# A nanobody against the strands and helix of an aspartyl protease

The surface that this nanobody covers on its target, an aspartyl protease, is built mainly from strands, with a stretch of helix and a loop alongside. It presents acidic side chains, exposed backbone groups and a patch of nonpolar residues.

Target sequence: MGTFYIEIGLGDEQGSNWRTLDALVDTGASTTSLPASVLQELGVRPLSTERFRFAQGEVRELPVGYTWIRFAGKEVITQVIFNAEGTSPLLGALALEAAYMAVDPVGQRLIPVEGFLM

Starting nanobody, 126 residues: QVQLVESGGGLVQAGDSLRLSCAASGRTSSLHVMAWFRQAPGKEREFVAAIRLRSGSTYYADSVRGRFTISKDNAKNTVNLRMNSLKSEDTAIYYCAATNLIWIDDYGRPEDYNYWGQGTQVTVSS

Co-folded model of the target and the binder:
């Protein structure tokens, strides 16, 4: 399964001001991750610190907040990680699930899916 | 350092098509957006089109939407502007621009673009 870039909108907490950027879609990551400066410029507040396991096995605590993300014709509020400068924006699985979207790995695109009520 | 070189300008008649190209060289891996601006004599420089280099998402000024197409080739160092249904008001010097800013809120703001080409003249006679 390949990863691919899409254009996303990143909004402030009120959904009033938006920025656009390219983000890597990676279903191996749960939480959407952005350089802290991008979030700070929009005024997104870190509301808690959460533990994240990195690919090498290291666990770090990173600030997290919640804000609007726009992609594939959808707008959702989702958790965002305030990550180190220089990191590439990453659209994680939680944002995709909130938007009822999945990855089509053959077409390298997002496709709508149905939610489940159990 | 990034250098941008435009090509493909010329004299055409109204209704014709023309294709502009912008070749980027140097440290191009840091670029995130490339765009075309244009300036007619006595007028302000205006935004024409932009493309995000990784996602391929495109943006157009209202005056060219539906007539112009911005694209990138698989080399990622060249951006093209295909201009269809040209009108006399499209006459201008066309400039290629690029930025290393990771995000933009207004693609039509020249101040956000770090690199500029020399321009290529497009003249549309009626």
């Amino acid at each position: 399964m390949g990863t691919f870039y899409i254009e996303i909108g990143l909004g402030d907490e009120q959904g009033s001001n938006w920025r656009t950027l390219d983000a890597l879609v990676d279903t191996g990551a749960s939480t959407t991750s952005l350089p802290a400066s991008v979030l700070q410029e929009l005024g997104v507040r870190p509301l808690s610190t959460e533990r994240f396991r990195f690919a090498q096995g290291e666990v770090r605590e990173l600030p997290v907040g919640y804000t609007w993300i726009r992609f594939a014709g959808k707008e959702v509020i989702t958790q965002v990680i305030f990550n180190a400068e220089g990191t590439s924006p990453l659209l994680g699985a939680l944002a995709l699930e909130a938007a009822y979207m999945a990855v089509d790995p053959v077409g390298q695109r997002l496709i709508p899916v149905e939610g489940f009520l159990m | 350092q990034v250098q941008l070189v435009e090509s493909g300008g010329g004299l055409v008649q109204a209704g014709d098509s023309l294709r502009l190209s912008c070749a980027a060289s140097g440290r191009t891996s840091s670029l995130h957006v490339m765009a075309w601006f244009r300036q007619a004599p006595g007028k302000e420089r205006e935004f024409v089109a932009a493309i995000r280099l990784r996602s391929g998402s495109t943006y157009y000024a209202d005056s060219v939407r539906g007539r112009f197409t911005i694209s990138k080739d698989n080399a990622k160092n060249t951006v093209n502007l295909r201009m269809n249904s040209l009108k006399s008001e499209d006459t201008a010097i066309y400039y290629c621009a690029a930025t290393n800013l990771i995000w933009i809120d207004d693609y039509g703001r020249p101040e956000d673009y770090n690199y500029w080409g020399q321009g290529t003249q497009v003249t549309v006679s009626s």

Every structure and binding outcome described here comes from computation rather than experiment.

The binder's CDR2 loop gathers around two acidic strand residues of the target, E7 and D22, using R52, R54, S55, S57 and Y59. In CDR3, I104 and Y107 hydrogen-bond to target T20, W103 lies against target R19 and the helix residues V38 and E41, and I102 touches target P89 in the loop. Each candidate is made from, and compared with, the best design so far, called the parent sequence.

## 1. Y107V

Modeling suggests that, upon Y107V, the binder loses affinity for the target. In the parent sequence, this CDR3 tyrosine hydrogen-bonds to target T20. Valine is much shorter and has no hydroxyl, so its side chain cannot supply that bond. This is a plausible cause, although the candidate has no reliable bound structure in which to check it.

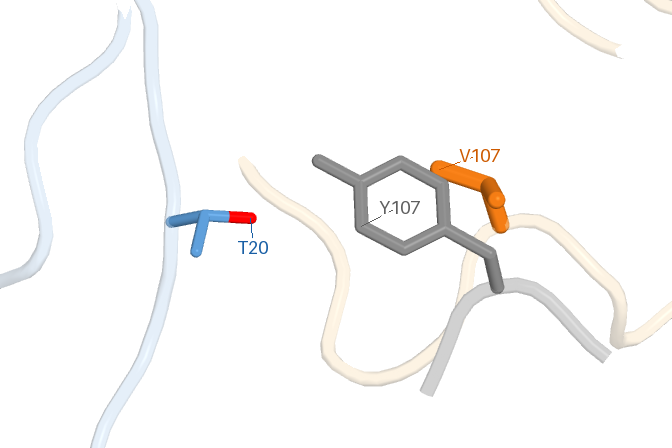
Y107V is shown beside target T20, with the old side chain gray, the new one orange and the target blue. These views use one predicted model apiece and draw its polar contacts as dashes; the text counts only contacts that most of the models share.

## 2. W103R

The predicted affinity for W103R declines from that of the parent sequence. The CDR3 tryptophan spans target R19, V38 and E41, whereas the arginine candidate cannot be placed with confidence. Arginine could in principle pair with target E41, but it gives up a broad aromatic face and would bring positive charge near target R19.

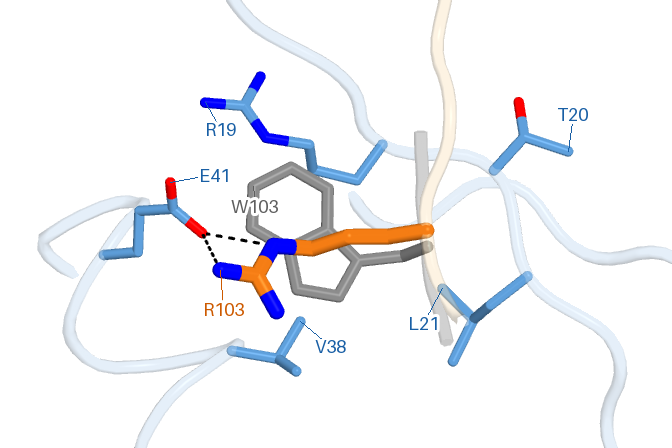
W103R is shown with target R19, T20, L21, V38 and E41.

## 3. R54G+S55L+Y107Q

R54G+S55L+Y107Q is computed to be unfavorable for binding. In the parent sequence, binder R54 rests against target Y5 and D22, and S55 against target Y5, I6 and E7. Both hydrogen-bond to D22 through their backbones, and the serine adds a side-chain bond that leucine cannot make. Glycine removes the arginine's packing surface, and glutamine may not reach target T20 as tyrosine does. No dependable complex emerges, and the three effects cannot be separated.

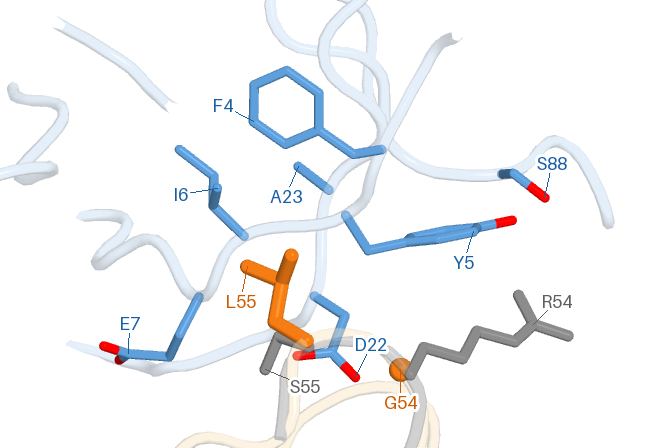
S55L and R54G are overlaid on the parent's pose near target Y5, I6, E7 and D22.

## 4. I102W

With I102W, the modeled binder retains about the same affinity. Isoleucine at this CDR3 position touches only target P89. Tryptophan extends along the target loop to S88, while its binder neighbor W103 loses contact with target E41. The gain and the loss may offset each other, and the substitution is not carried forward.

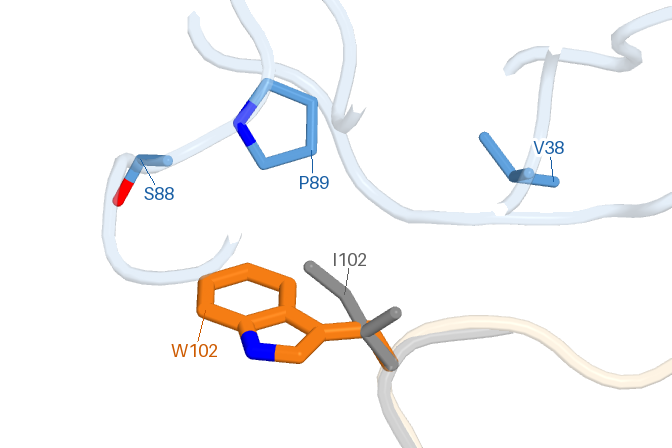
I102W is shown with target V38, S88 and P89.

## 5. R52N

R52N brings a predicted decline from the parent sequence. The CDR2 arginine lies along target E7, L21 and D22 and forms a salt bridge with D22. Asparagine has neither its reach nor its charge, and the candidate's placement is uncertain. A long cation appears well matched to this acidic part of the target.

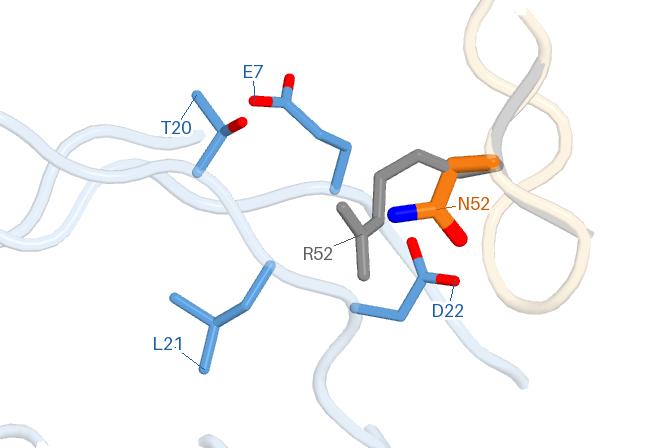
R52N is overlaid on the parent's pose beside target E7, T20, L21 and D22.

## 6. R52F+S55P+S57I

The expected effect of R52F+S55P+S57I on binding is unfavorable. Phenylalanine cannot replace the salt bridge to target D22, and proline lacks both the backbone NH and the hydroxyl that serine can offer the same residue. Isoleucine would put a larger, nonpolar group where binder S57 meets target E7. Any of these could matter, and modeling yields no trustworthy arrangement to distinguish them.

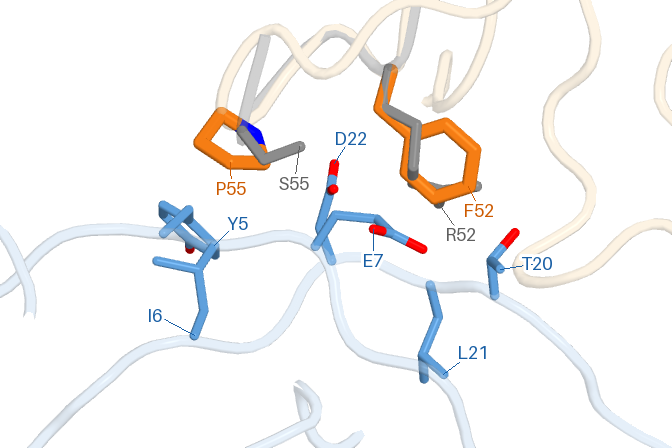
S55P and R52F are superimposed on the parent's pose near target Y5, I6, E7, L21 and D22.

## 7. I102F+D105Q+P110L

Modeling suggests that, upon I102F+D105Q+P110L, all in CDR3, the binder gains affinity. Phenylalanine keeps the isoleucine's contact with target P89 and also reaches L21, P35 and V38, a nonpolar patch suited to an aromatic ring. Binder D105 only grazes target W18 and R19, whereas glutamine settles against R19. Neither proline nor leucine at binder position 110 makes lasting contact with the target.

Fuller burial of the nonpolar patch is an attractive explanation, but none of these substitutions is tested alone. All three enter the new parent sequence.

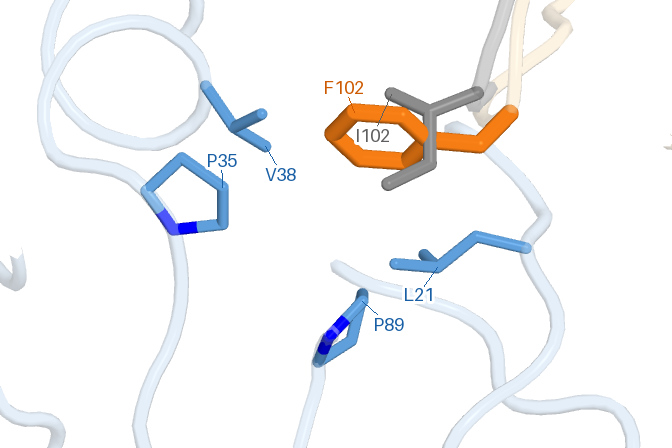
I102F is shown with target L21, P35, V38 and P89.

## 8. W103Y

The predicted affinity for W103Y shows a large improvement over the parent sequence. In that parent, tryptophan contacts target R19, L21, V38, E41 and L42. Tyrosine gives up L42, keeps the others and adds a hydrogen bond to E41. Its ring seems sufficient to cover the space between strand and helix, while its hydroxyl suits the acidic side chain at the edge. W103Y is carried forward.

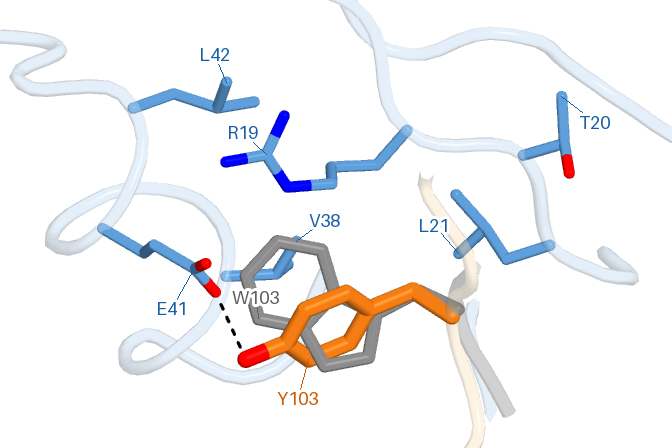
W103Y is shown among target R19, L21, V38, E41 and L42.

## 9. S57N

S57N is computed to be unfavorable. Asparagine touches target E7, as the CDR2 serine does, and binder Y107 even gains a hydrogen bond to E7. The contacts do not explain the decline, and they show that an added hydrogen bond need not improve a design.

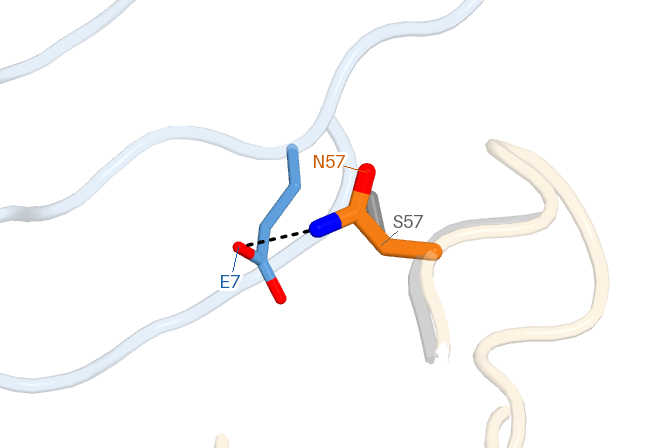
S57N is shown next to target E7.

## 10. R54I+S55R+I104A

Upon R54I+S55R+I104A, the modeled binder loses a great deal of affinity. In the parent sequence, binder R54 and S55 hydrogen-bond to target D22, and the backbone of I104 pairs with target T20. The candidate has no well-defined binding mode. Arginine might seem suited to an acidic surface, but at position 55 it removes the serine hydroxyl and probably crowds the target strands. The other two substitutions may also contribute.

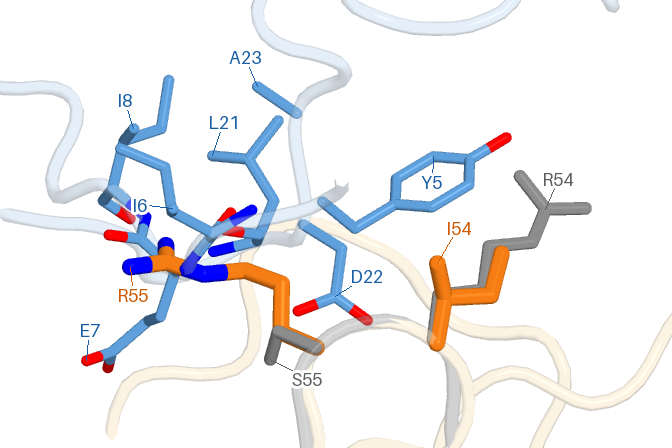
S55R and R54I are overlaid on the parent's pose near target Y5, I6, E7 and D22.

## 11. S55E

S55E gives a steep predicted decline from the parent sequence. Serine fits against target I6 and E7 and bonds to D22 through both backbone and side chain. Glutamate would place a longer, negatively charged group near two target carboxylates. Repulsion and crowding are likely causes, though the modeled complex is too uncertain to confirm either.

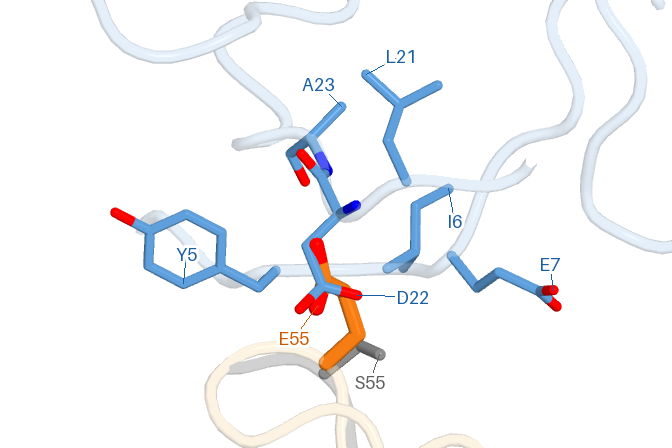
S55E is superimposed on the parent's pose beside target Y5, I6, E7 and D22.

## 12. S57A

S57A is predicted to be strongly unfavorable. The serine's only contact is with target E7, yet removing its hydroxyl leaves the binder without a credible placement. That modest contact does not account for so large an effect. Since asparagine also falls short, the position may need a side chain that is both small and polar.

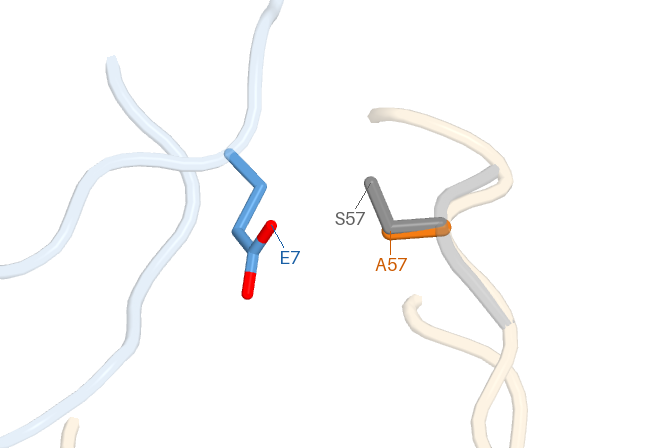
S57A is overlaid on the parent's pose next to target E7.

## 13. R54N

Modeling suggests that R54N sharply lowers affinity. The arginine leans on target Y5 and D22, and its backbone hydrogen-bonds to D22. Asparagine could in principle keep the backbone bond, but no convincing complex is found. The arginine side chain itself therefore seems important, perhaps for its long contact with the target's tyrosine ring and its charge near the aspartate.

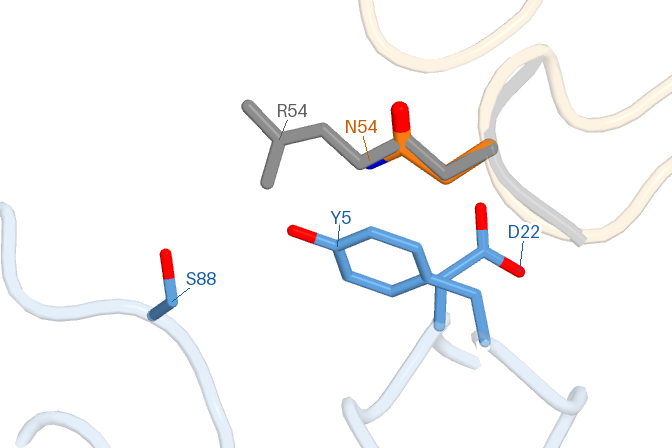
R54N is superimposed on the parent's pose with target Y5, D22 and S88.

## 14. Y103M

The computed affinity for Y103M falls below that of the parent sequence. Methionine still touches target R19, V38 and E41, but loses the contact with L21 and the hydrogen bond to E41. Binder F102 also slips away from target P89. A flexible nonpolar chain apparently cannot replace a rigid ring that holds a hydroxyl in position.

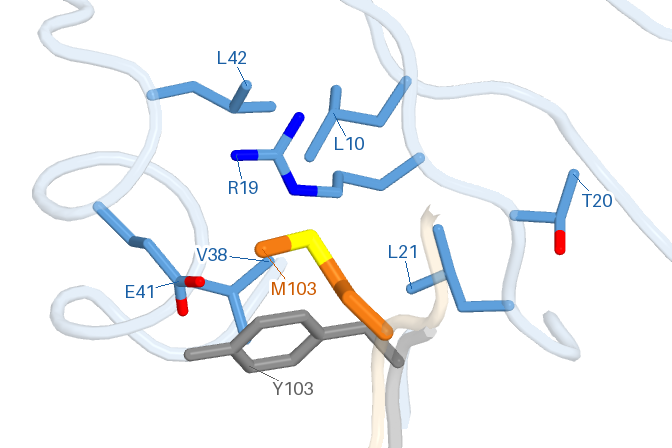
Y103M is shown among target R19, L21, V38, E41 and L42.

## 15. R52Q+Y59A+Y103Q

R52Q+Y59A+Y103Q is expected to be highly unfavorable for binding. The substitutions remove the charge that pairs with target D22, the hydroxyl that bonds to target E7, and the ring that lies against target R19, L21, V38 and E41. With both binding loops altered, the candidate cannot be positioned reliably, and the loss cannot be assigned to any one change.

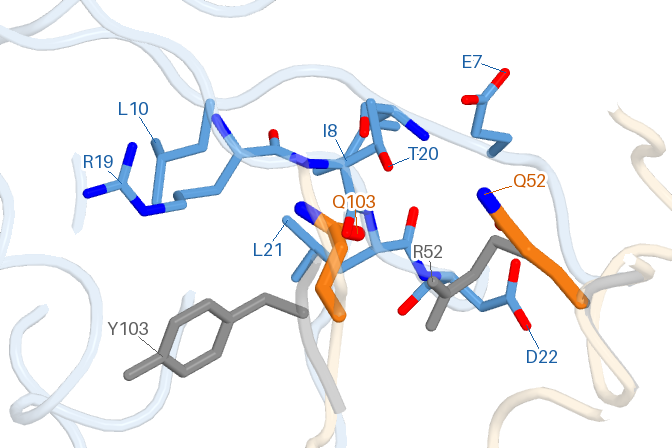
Y103Q and R52Q are overlaid on the parent's pose near target E7, R19, L21 and D22.

## 16. I104N

Upon I104N, the modeled binder gains affinity. This CDR3 residue hydrogen-bonds to target T20 through its main chain, including a backbone-to-backbone bond, and asparagine preserves the arrangement. The unchanged contacts leave the gain unexplained, although a polar side chain might suit the loop's shape or its exposure to water. The substitution is kept.

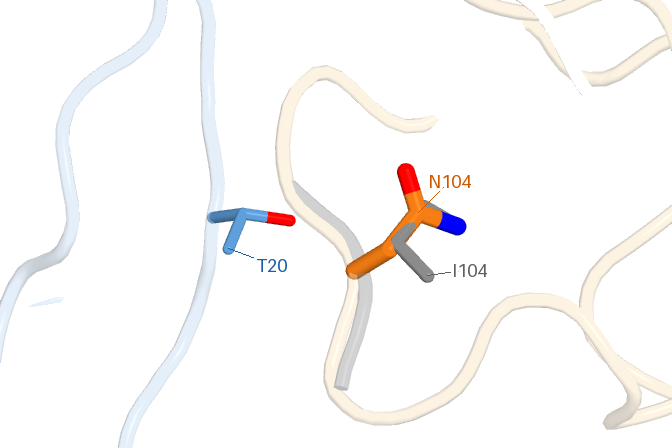
I104N is shown beside target T20.

## The resulting design

The best design overall is candidate 16, which carries I102F+W103Y+I104N+D105Q+P110L. It is predicted to bind far better than the starting nanobody, and its interface is modeled with confidence.

Final sequence: QVQLVESGGGLVQAGDSLRLSCAASGRTSSLHVMAWFRQAPGKEREFVAAIRLRSGSTYYADSVRGRFTISKDNAKNTVNLRMNSLKSEDTAIYYCAATNLFYNQDYGRLEDYNYWGQGTQVTVSS

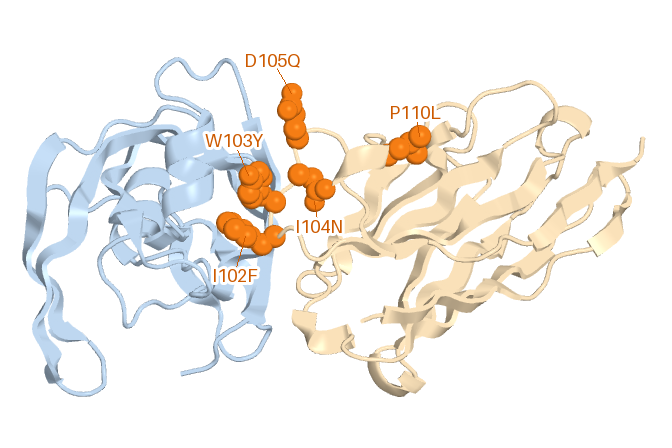
The whole final complex is shown with the target pale blue, the binder pale orange and the side chains that differ from the start as orange spheres.

## What this target wants from a binder

Against the acidic strands, the predictions favor leaving CDR2 intact. Binder R52 supplies the salt bridge to target D22, R54 covers target Y5 and D22, and the small polar S55 and S57 fit beside target E7, with S55 also bonding to D22. The tyrosines at binder positions 59 and 107 provide hydrogen bonds to target E7 and T20, respectively, although Y59 is never tested alone.

In CDR3, the clearest predicted preference is for tyrosine at 103, whose ring spans strand and helix and whose hydroxyl reaches target E41. Phenylalanine at 102, over target L21, P35 and V38, is favored as part of a set with binder Q105 and L110. Position 104 engages target T20 through its backbone, and asparagine is preferred there to isoleucine.

The predictions argue against shortening and neutralizing either CDR2 arginine, placing an acidic or probably any bulky residue at 55, and making even modest changes at 57. They also disfavor trading the aromatic ring at 103 for a flexible chain, or the tyrosine at 107 for a short nonpolar residue.